The target is SpoVG, a bacterial protein annotated as a putative septation protein. The site considered here combines one face of a helix with neighbouring strands and a short loop, and the binder is an antibody Fv. All structures and contacts come from computational models, and every effect on binding is a prediction drawn from those models, not a measurement.

The target sequence is: MEVTEVKVFPVQEDRLKAYVTITFDHCFVVRDLKVISGNNGLFVAMPSKKRKDGTYRDMAHPLNNETRQMIESKVLEEYQKEIQKKL

The starting design is: VH: EVQLVQSGAEVKKPGSSVKVSCKASGGTFKFFGVSWVRQAPGQGLEWMGAILPIFGTANYAQKFQGRVTITADESTSTAYMELSSLRSEDTAVYYCARGGYGGQGPTYWGQGTLVTVSS VL: NFMLTQPHSVSESPGKTVTISCTRSSGNIGDNNVQWYQQRPGSAPTTVIYENSKRPSGVPDRFSGSIDSSSNSASLTISGLKTEDEADYYCQSFDSSTKSRIFGGGTKLTVL

Predicted starting complex, target first:
């Protein structure tokens, strides 16, 4: 399973840096991933829904660290490319 | 794998400045925060500040505000810490440390750089 | 900034279990993740626990971390102590209000 497209939509906020859509194997799309500027650098949050108790539950997420790191790496690389277009 | 290699030991006089480098290899540099942490002889770890290289934005511990400057060069994957107006109590080993994927705190540490401040 | 307080030293025999405490002075221990670092004499620190209880690759499962809201503290527990575990141990957390990393004072573990 490979990420075949990453679309990045930057925003002008302090911690939230972008919304992201990814496509797997040219045939499956996941929307509403986010690039977050966290305490230890940038990371990618999975799409989630706010529950009635105020906590969040991921609607889609990787099942292992290797997949999570692969997705995060591809998203962050594309994020940088997108913000560099404005330079 | 990811390695952080720091510049060599330095001997400095009071009132001068020192600039320590931290070069990352084996991975992408710019997305992860790089912290600088020092340790005086026989003492504990003390956080000095950090930078997020992709934005060039740095935060400093209040104790060092005005004396420390932390920068990064994305093209060489190198972070720098410059400490000015050196005093004998600034004698310490200076470490860089880098975060990881998923917003993880530091999982990679440099080997340390001894800075000795003496008259 | 809040403070993180650790005992200055702890000791225990090989094969036994030791727990090192890390108490937060103000605010809640659960507000930010706690890391634990091991530092052997003459060496750079290494991470043994991140995100309160997770181990980096290569760290034995006899190292475990936890937090306790009632005592406002974090704990590093090392079971099956080995002589190579003799080191200084530091807890660390993040103060969101100042965007600062806060280290505990460190604990010297002696394995007798």
């Amino acid at each position: 399973m490979e990420v075949t497209e990453v679309k990045v939509f930057p925003v002008q906020e302090d911690r939230l840096k972008a919304y992201v859509t990814i496509t797997f194997d040219h045939c499956f799309v996941v929307r509403d991933l986010k690039v977050i500027s966290g305490n230890n650098g940038l990371f990618v949050a999975m799409p989630s829904k706010k529950r009635k108790d105020g906590t969040y539950r991921d609607m889609a997420h990787p099942l292992n660290n290797e997949t999570r790191q692969m997705i995060e790496s591809k998203v962050l690389e594309e994020y940088q490319k997108e913000i560099q277009k404005k330079l | 794998e990811v390695q952080l290699v720091q510049s060599g030991a330095e001997v400095k006089k009071p009132g001068s400045s020192v600039k320590v480098s931290c070069k990352a290899s084996g991975g992408t540099f710019k997305f992860f925060g790089v912290s600088w942490v020092r340790q005086a002889p026989g003492q504990g770890l003390e956080w000095m500040g950090a930078i997020l290289p992709i934005f060039g934005t740095a935060n400093y511990a209040q104790k060092f505000q005005g004396r420390v400057t932390i920068t990064a060069d994305e093209s060489t994957s190198t972070a720098y810490m410059e400490l000015s107006s050196l005093r004998s109590e600034d004698t310490a080993v200076y470490y860089c440390a880098r975060g990881g994927y998923g917003g993880q705190g530091p999982t990679y540490w440099g080997q340390g750089t001894l800075v000795t401040v003496s008259s | 900034n809040f403070m993180l307080t650790q005992p200055h030293s702890v000791s225990e025999s090989p094969g036994k279990t030791v727990t090192i405490s890390c108490t937060r002075s103000s605010g809640n221990i659960g507000d930010n993740n706690v890391q634990w670092y091991q530092q052997r004499p003459g060496s750079a620190p290494t991470t043994v626990i991140y995100e309160n209880s997770k181990r980096p690759s290569g760290v034995p499962d006899r190292f475990s971390g936890s937090i306790d809201s009632s005592s406002n503290s974090a704990s590093l527990t090392i079971s099956g102590l080995k002589t190579e575990d003799e080191a200084d141990y530091y807890c660390q957390s993040f103060d969101s209000s100042t965007k600062s990393r806060i280290f505990g004072g460190g604990t010297k573990l002696t394995v007798l």

Residues are numbered sequentially along each chain, without an antibody numbering scheme. In the starting model, heavy-chain F31, I54 and F55 gather around target L42 and the helix from L76 to I83, while CDR-H3 meets the same helix at Q69, E72 and S73. Both antibody chains contact the target loop carrying N39 and N40. Each step alters the best design so far, called the reference, and is compared with it.

The first step makes heavy-chain Y101H in CDR-H3, where the tyrosine rests against target Q69, E72 and S73. The variant scores above the starting design and becomes the reference. Histidine gives up S73 but keeps the other two contacts and adds a hydrogen bond to E72. A compact ring that can donate to the carboxylate seems to suit this polar stretch of helix better than a broader one.

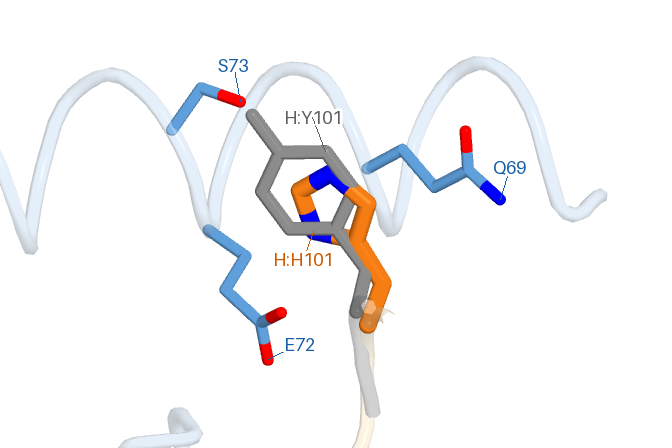
Heavy-chain Y101H beside target Q69, E72 and S73, with the old side chain in gray, the new one in orange and target residues in blue. Dashes in these pictures mark polar contacts in a single prediction; only those that persist from model to model count as bonds in the text.

Heavy-chain G102P alters the adjacent glycine, whose backbone forms a hydrogen bond with target E72. Predicted binding is far weaker, and the glycine stays. The variant cannot be placed on the target with confidence, so its contacts are unknown. Proline lacks an amide hydrogen and restricts the backbone, which may be incompatible with the loop shape that glycine allows.

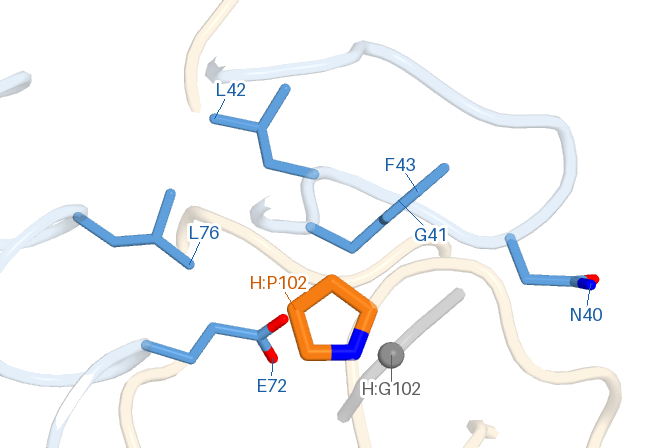
Heavy-chain G102P laid onto the earlier design's pose, near target N40, G41, L42, F43, E72 and L76.

In CDR-H2, heavy-chain I54L exchanges an isoleucine lying against target L42, Y79 and Q80 for its isomer. This ranks worse and is set aside. Leucine keeps only the Q80 contact, and neighbouring heavy-chain F55 loses touch with L42. Since the two side chains are similarly hydrophobic, the position of the branch probably determines the fit.

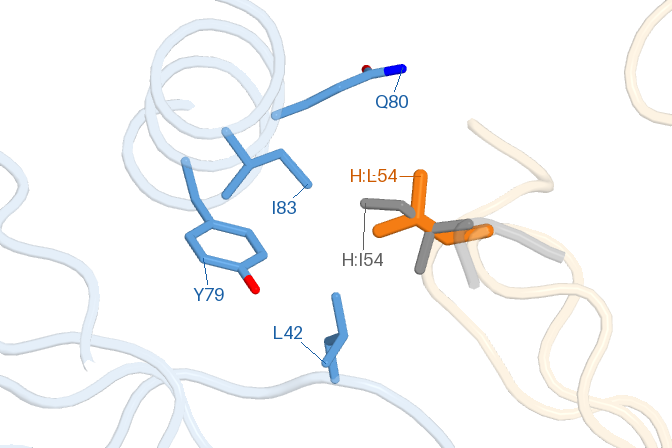
Heavy-chain I54L with target L42, Y79, Q80 and I83.

The next step pairs light-chain F94H and R101K in CDR-L3. The phenylalanine lies against target N39, while the arginine forms hydrogen bonds to N40 and the backbone of N39. The result is a predicted gain, and both substitutions are carried forward. Lysine preserves the arginine's bonds, and histidine adds a hydrogen bond to N39 while remaining packed against it. A polar partner for the asparagine amide is a plausible explanation, although neither substitution is tested alone.

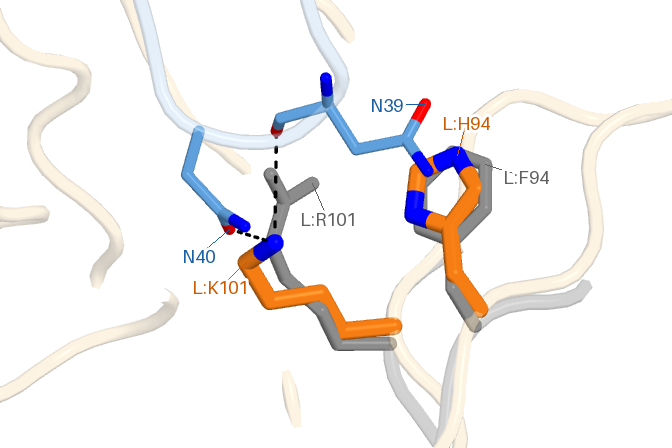
Light-chain F94H and R101K with target N39 and N40.

Heavy-chain G33T is then combined with heavy-chain H101Y. G33, in CDR-H1, shares a backbone-to-backbone hydrogen bond with target N40, and H101 contacts Q69 and bonds to E72. The pair scores far below the reference and is discarded. Threonine keeps the backbone bond, presses against N40 and bonds to the backbone of target G41. Tyrosine trades E72 for packing and backbone bonds at Q69 and S73, while light-chain K101 loses its bond to N39. The lost bonds may outweigh the new ones, but the cost cannot be divided between the substitutions.

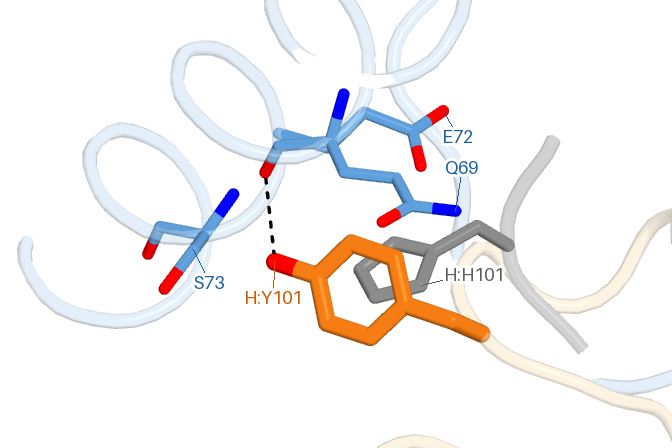
Heavy-chain H101Y with target Q69, E72 and S73.

Heavy-chain F29L in CDR-H1 and light-chain P56A in CDR-L2 replace residues that make no consistent contact with the target. Together they are predicted to improve binding, and the variant becomes the reference. Neither new residue engages the target steadily, but heavy-chain K30 now forms a salt bridge with target E77. A small adjustment of CDR-H1 could bring these opposite charges together, though the contacts do not establish which substitution is responsible.

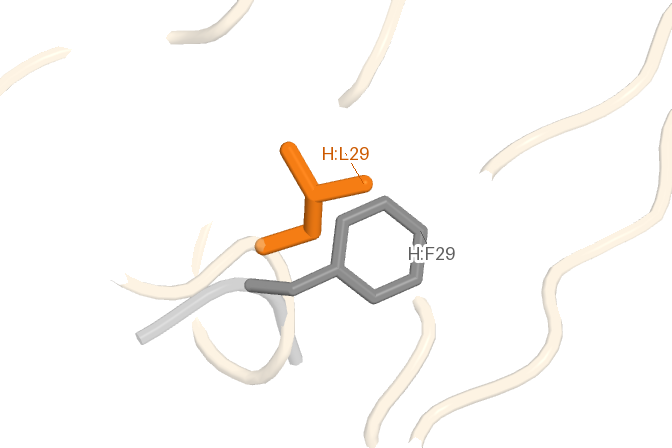
Heavy-chain F29L, with no target residue near enough to be drawn.

Heavy-chain G102D places an acidic side chain on the residue whose backbone bonds to target E72. A large predicted loss follows, leaving the reference unchanged. The backbone bond survives, but the aspartate sits close to the like-charged E72. Repulsion probably contributes, and the earlier proline result suggests that the position may also need the conformational freedom of glycine.

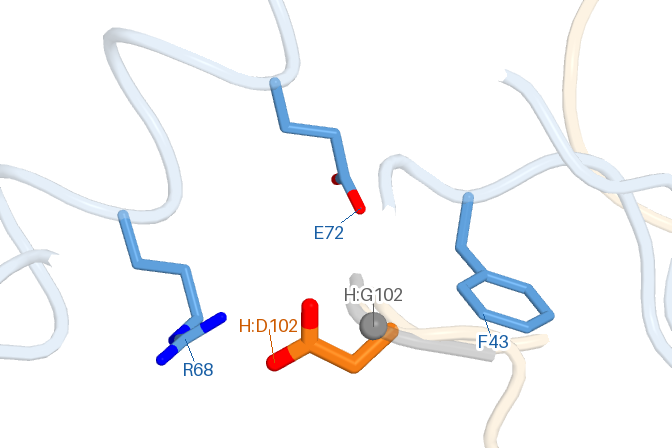
Heavy-chain G102D with target F43, R68 and E72.

The following step restores two starting residues through heavy-chain H101Y and light-chain H94F, replacing histidines that form hydrogen bonds to target E72 and N39, respectively. It ranks far worse, so both histidines remain. Tyrosine lies against Q69, E72 and S73, and phenylalanine against N39, but neither forms a hydrogen bond. Light-chain K101 also loses its bond to the N39 backbone. Aromatic packing alone appears to be a poor replacement for these polar interactions.

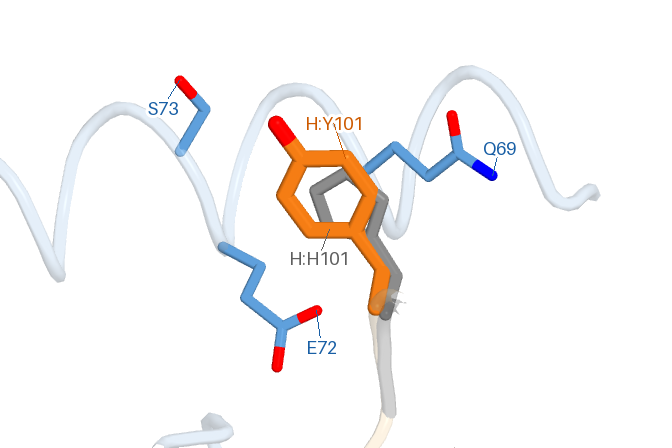
Heavy-chain H101Y alongside target Q69, E72 and S73.

Heavy-chain G33I and light-chain H94T both act at the target loop, where the glycine bonds to the backbone of N40 and the histidine to N39. Predicted binding is much weaker, and neither is kept. Isoleucine retains the backbone bond and leans on N40, whereas threonine touches N39 without a hydrogen bond. Farther away, packing is lost between heavy-chain F31 and target Q80, and between heavy-chain H101 and E72. Added bulk at position 33 may disturb how the antibody sits, though both variants there include a second change.

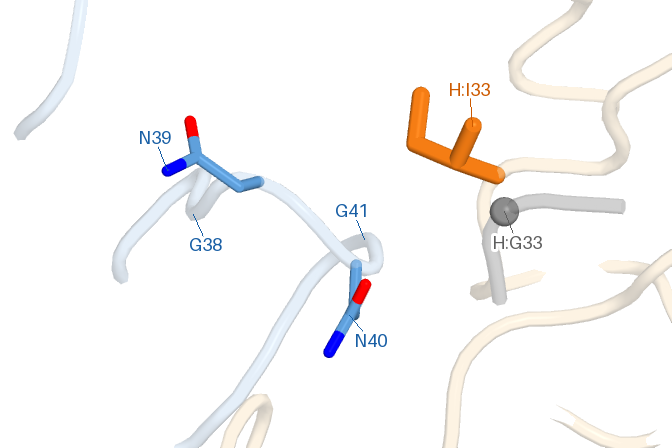
Heavy-chain G33I with target G38, N39, N40 and G41.

Heavy-chain G103Y introduces a ring at a CDR-H3 glycine whose backbone bonds to target N40. The variant scores far below the reference and is dropped. Tyrosine settles against target G38 and F43, and the backbone bond to N40 passes to heavy-chain Q104. The loop seems to rearrange around the side chain, at a cost that the new packing does not repay.

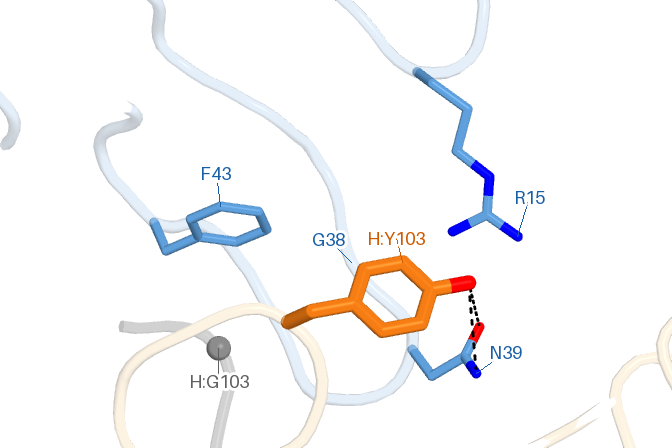
Heavy-chain G103Y with target R15, G38, N39 and F43.

Next, heavy-chain G102A accompanies light-chain N32D in CDR-L1. In the reference, the glycine backbone bonds to target E72 and the asparagine to target N39. The combination is predicted to impair binding severely and is not adopted. Both bonds disappear, leaving alanine grazing target F43 and aspartate only marginally in contact with N39. This fits a need for glycine at position 102, but aspartate also lacks the donor group of asparagine, so either change could be costly.

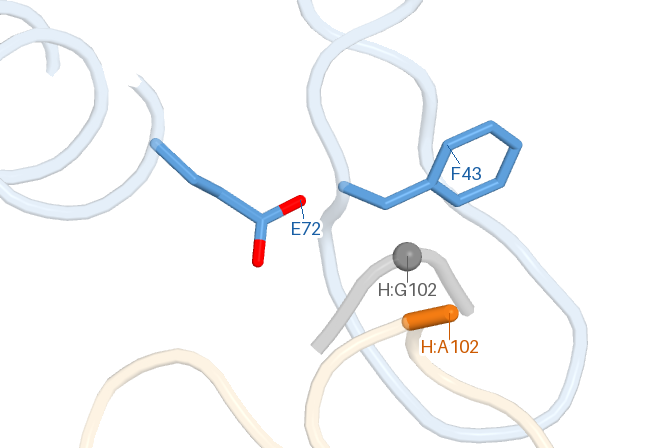
Heavy-chain G102A with target F43 and E72.

Heavy-chain H101Q puts a flexible amide in place of the ring that contacts target Q69 and bonds to E72. It ranks far worse, and histidine is retained. Glutamine merely brushes target F43, and the backbone bonds from heavy-chain G102 to E72 and from G103 to N40 are both lost. Hydrogen-bonding capacity is evidently insufficient. A ring may help position the whole loop, since those backbone bonds are also present with the starting tyrosine.

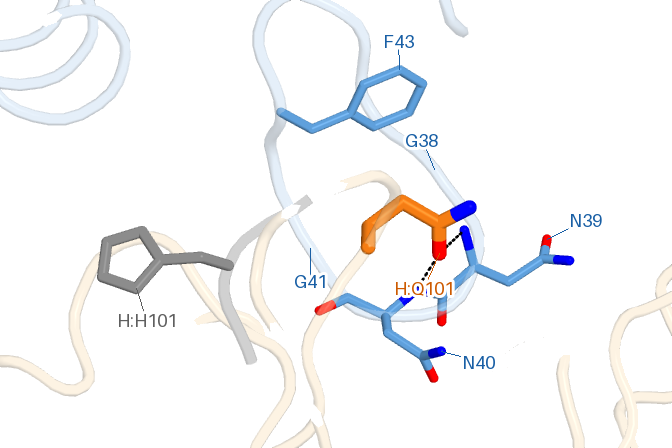
Heavy-chain H101Q, with the old binder laid onto the new pose, near target G38, N39, N40, G41 and F43.

In CDR-H1, heavy-chain F31V and F32H are made together. F31 shares a backbone hydrogen bond with target L42 and nestles among L42, L76, E77 and Q80, while F32 only skims N40, G41 and E72. The predicted loss is large, and the reference stands. Valine keeps the backbone bond but no longer reaches E77, and histidine lightly touches N40 and G41. The antibody shifts on the target, losing the heavy-chain K30 salt bridge and the packing of heavy-chain H101 against E72. Valine may be too small for this surface, although its effect is not separated from that of F32H.

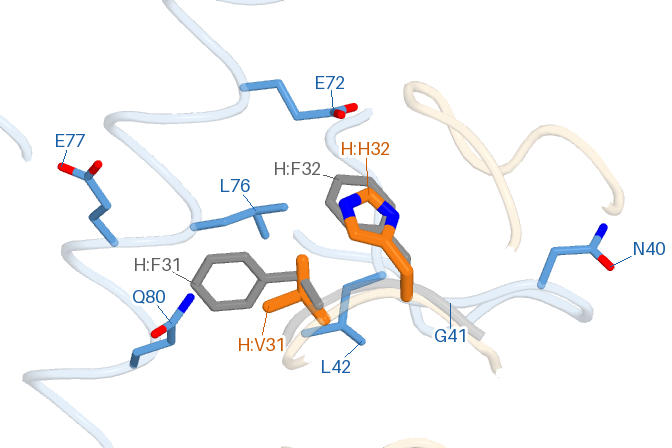
Heavy-chain F31V and F32H with target N40, G41, L42, E72, L76, E77 and Q80.

Heavy-chain G103M and light-chain K101T replace two hydrogen-bond partners of target N40, of which the lysine also bonds to the N39 backbone. Predicted binding is weaker, so the pair is set aside. Methionine lies against target F43 without the backbone bond to N40, and the short threonine has no lasting contact with the target. As with tyrosine at position 103, nonpolar contact with F43 seems not to compensate for disturbing the bonds to the loop.

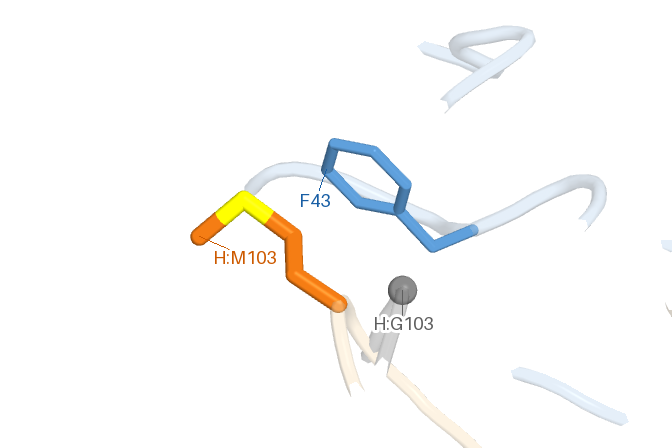
Heavy-chain G103M with target F43.

Another step combines heavy-chain G105I, at a CDR-H3 glycine that scarcely meets target N40, with light-chain N32F, at the asparagine bonded to N39. This scores far below the reference and is not carried forward. Neither new side chain finds a stable contact on the target. Loss of the N39 bond is a likely contributor, and isoleucine may additionally constrain CDR-H3.

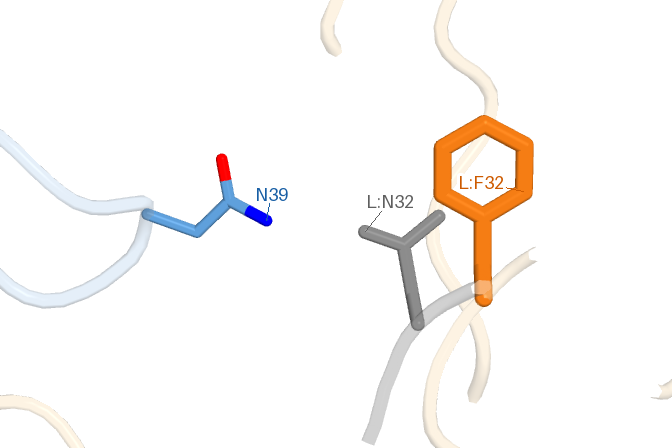
Light-chain N32F with target N39.

Heavy-chain F31M changes only the phenylalanine that spans target L42, L76, E77 and Q80. Predicted binding is far weaker, and phenylalanine stays. Modelling yields no reliable placement for the variant, so contacts cannot explain the result. Taken with the valine variant, it suggests that this surface favors a broad, rigid ring over other hydrophobic shapes.

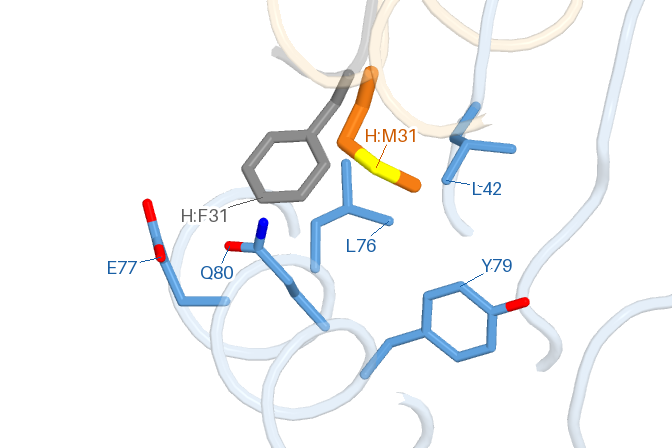
Heavy-chain F31M laid onto the earlier design's pose, near target L42, L76, E77, Y79 and Q80.

The best design overall is the reference established in the sixth step, carrying heavy-chain F29L and Y101H with light-chain P56A, F94H and R101K. It ranks far better than the starting design, and its interface is predicted with confidence.

Its sequence is: VH: EVQLVQSGAEVKKPGSSVKVSCKASGGTLKFFGVSWVRQAPGQGLEWMGAILPIFGTANYAQKFQGRVTITADESTSTAYMELSSLRSEDTAVYYCARGGHGGQGPTYWGQGTLVTVSS VL: NFMLTQPHSVSESPGKTVTISCTRSSGNIGDNNVQWYQQRPGSAPTTVIYENSKRASGVPDRFSGSIDSSSNSASLTISGLKTEDEADYYCQSHDSSTKSKIFGGGTKLTVL

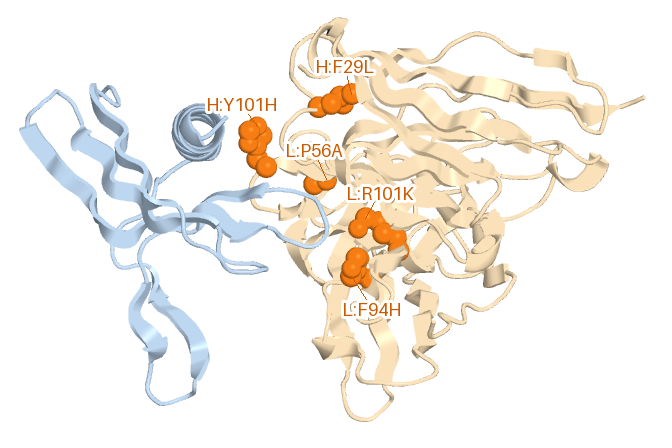
The whole final complex, with the target in pale blue, the binder in pale orange and side chains that differ from the start as orange spheres.

For the largely hydrophobic patch formed by target L42, L76, Y79 and I83, the predictions favor closely matched shapes: phenylalanine at heavy-chain position 31 and isoleucine at 54, alongside F55, which is never varied. At the edge of this patch, heavy-chain K30 supplies a positive charge for target E77 and a hydrogen bond to Q80. Its salt bridge appears with heavy-chain L29 and light-chain A56, a pair favored despite lying outside the interface.

Around target E72, N39 and N40, the predictions favor well-placed hydrogen-bond partners. Histidine is the preferred residue of those tried at heavy-chain position 101, facing E72, while light-chain N32, H94 and K101 engage the asparagines of the loop. Heavy-chain G33, G102 and G103 bond through their backbones and are best left as glycine, with the clearest evidence at 102 and 103, where substitutions are tested singly. The models disfavor adding bulk at these glycines, placing a negative charge beside E72, and exchanging hydrogen bonds to the loop for hydrophobic contact.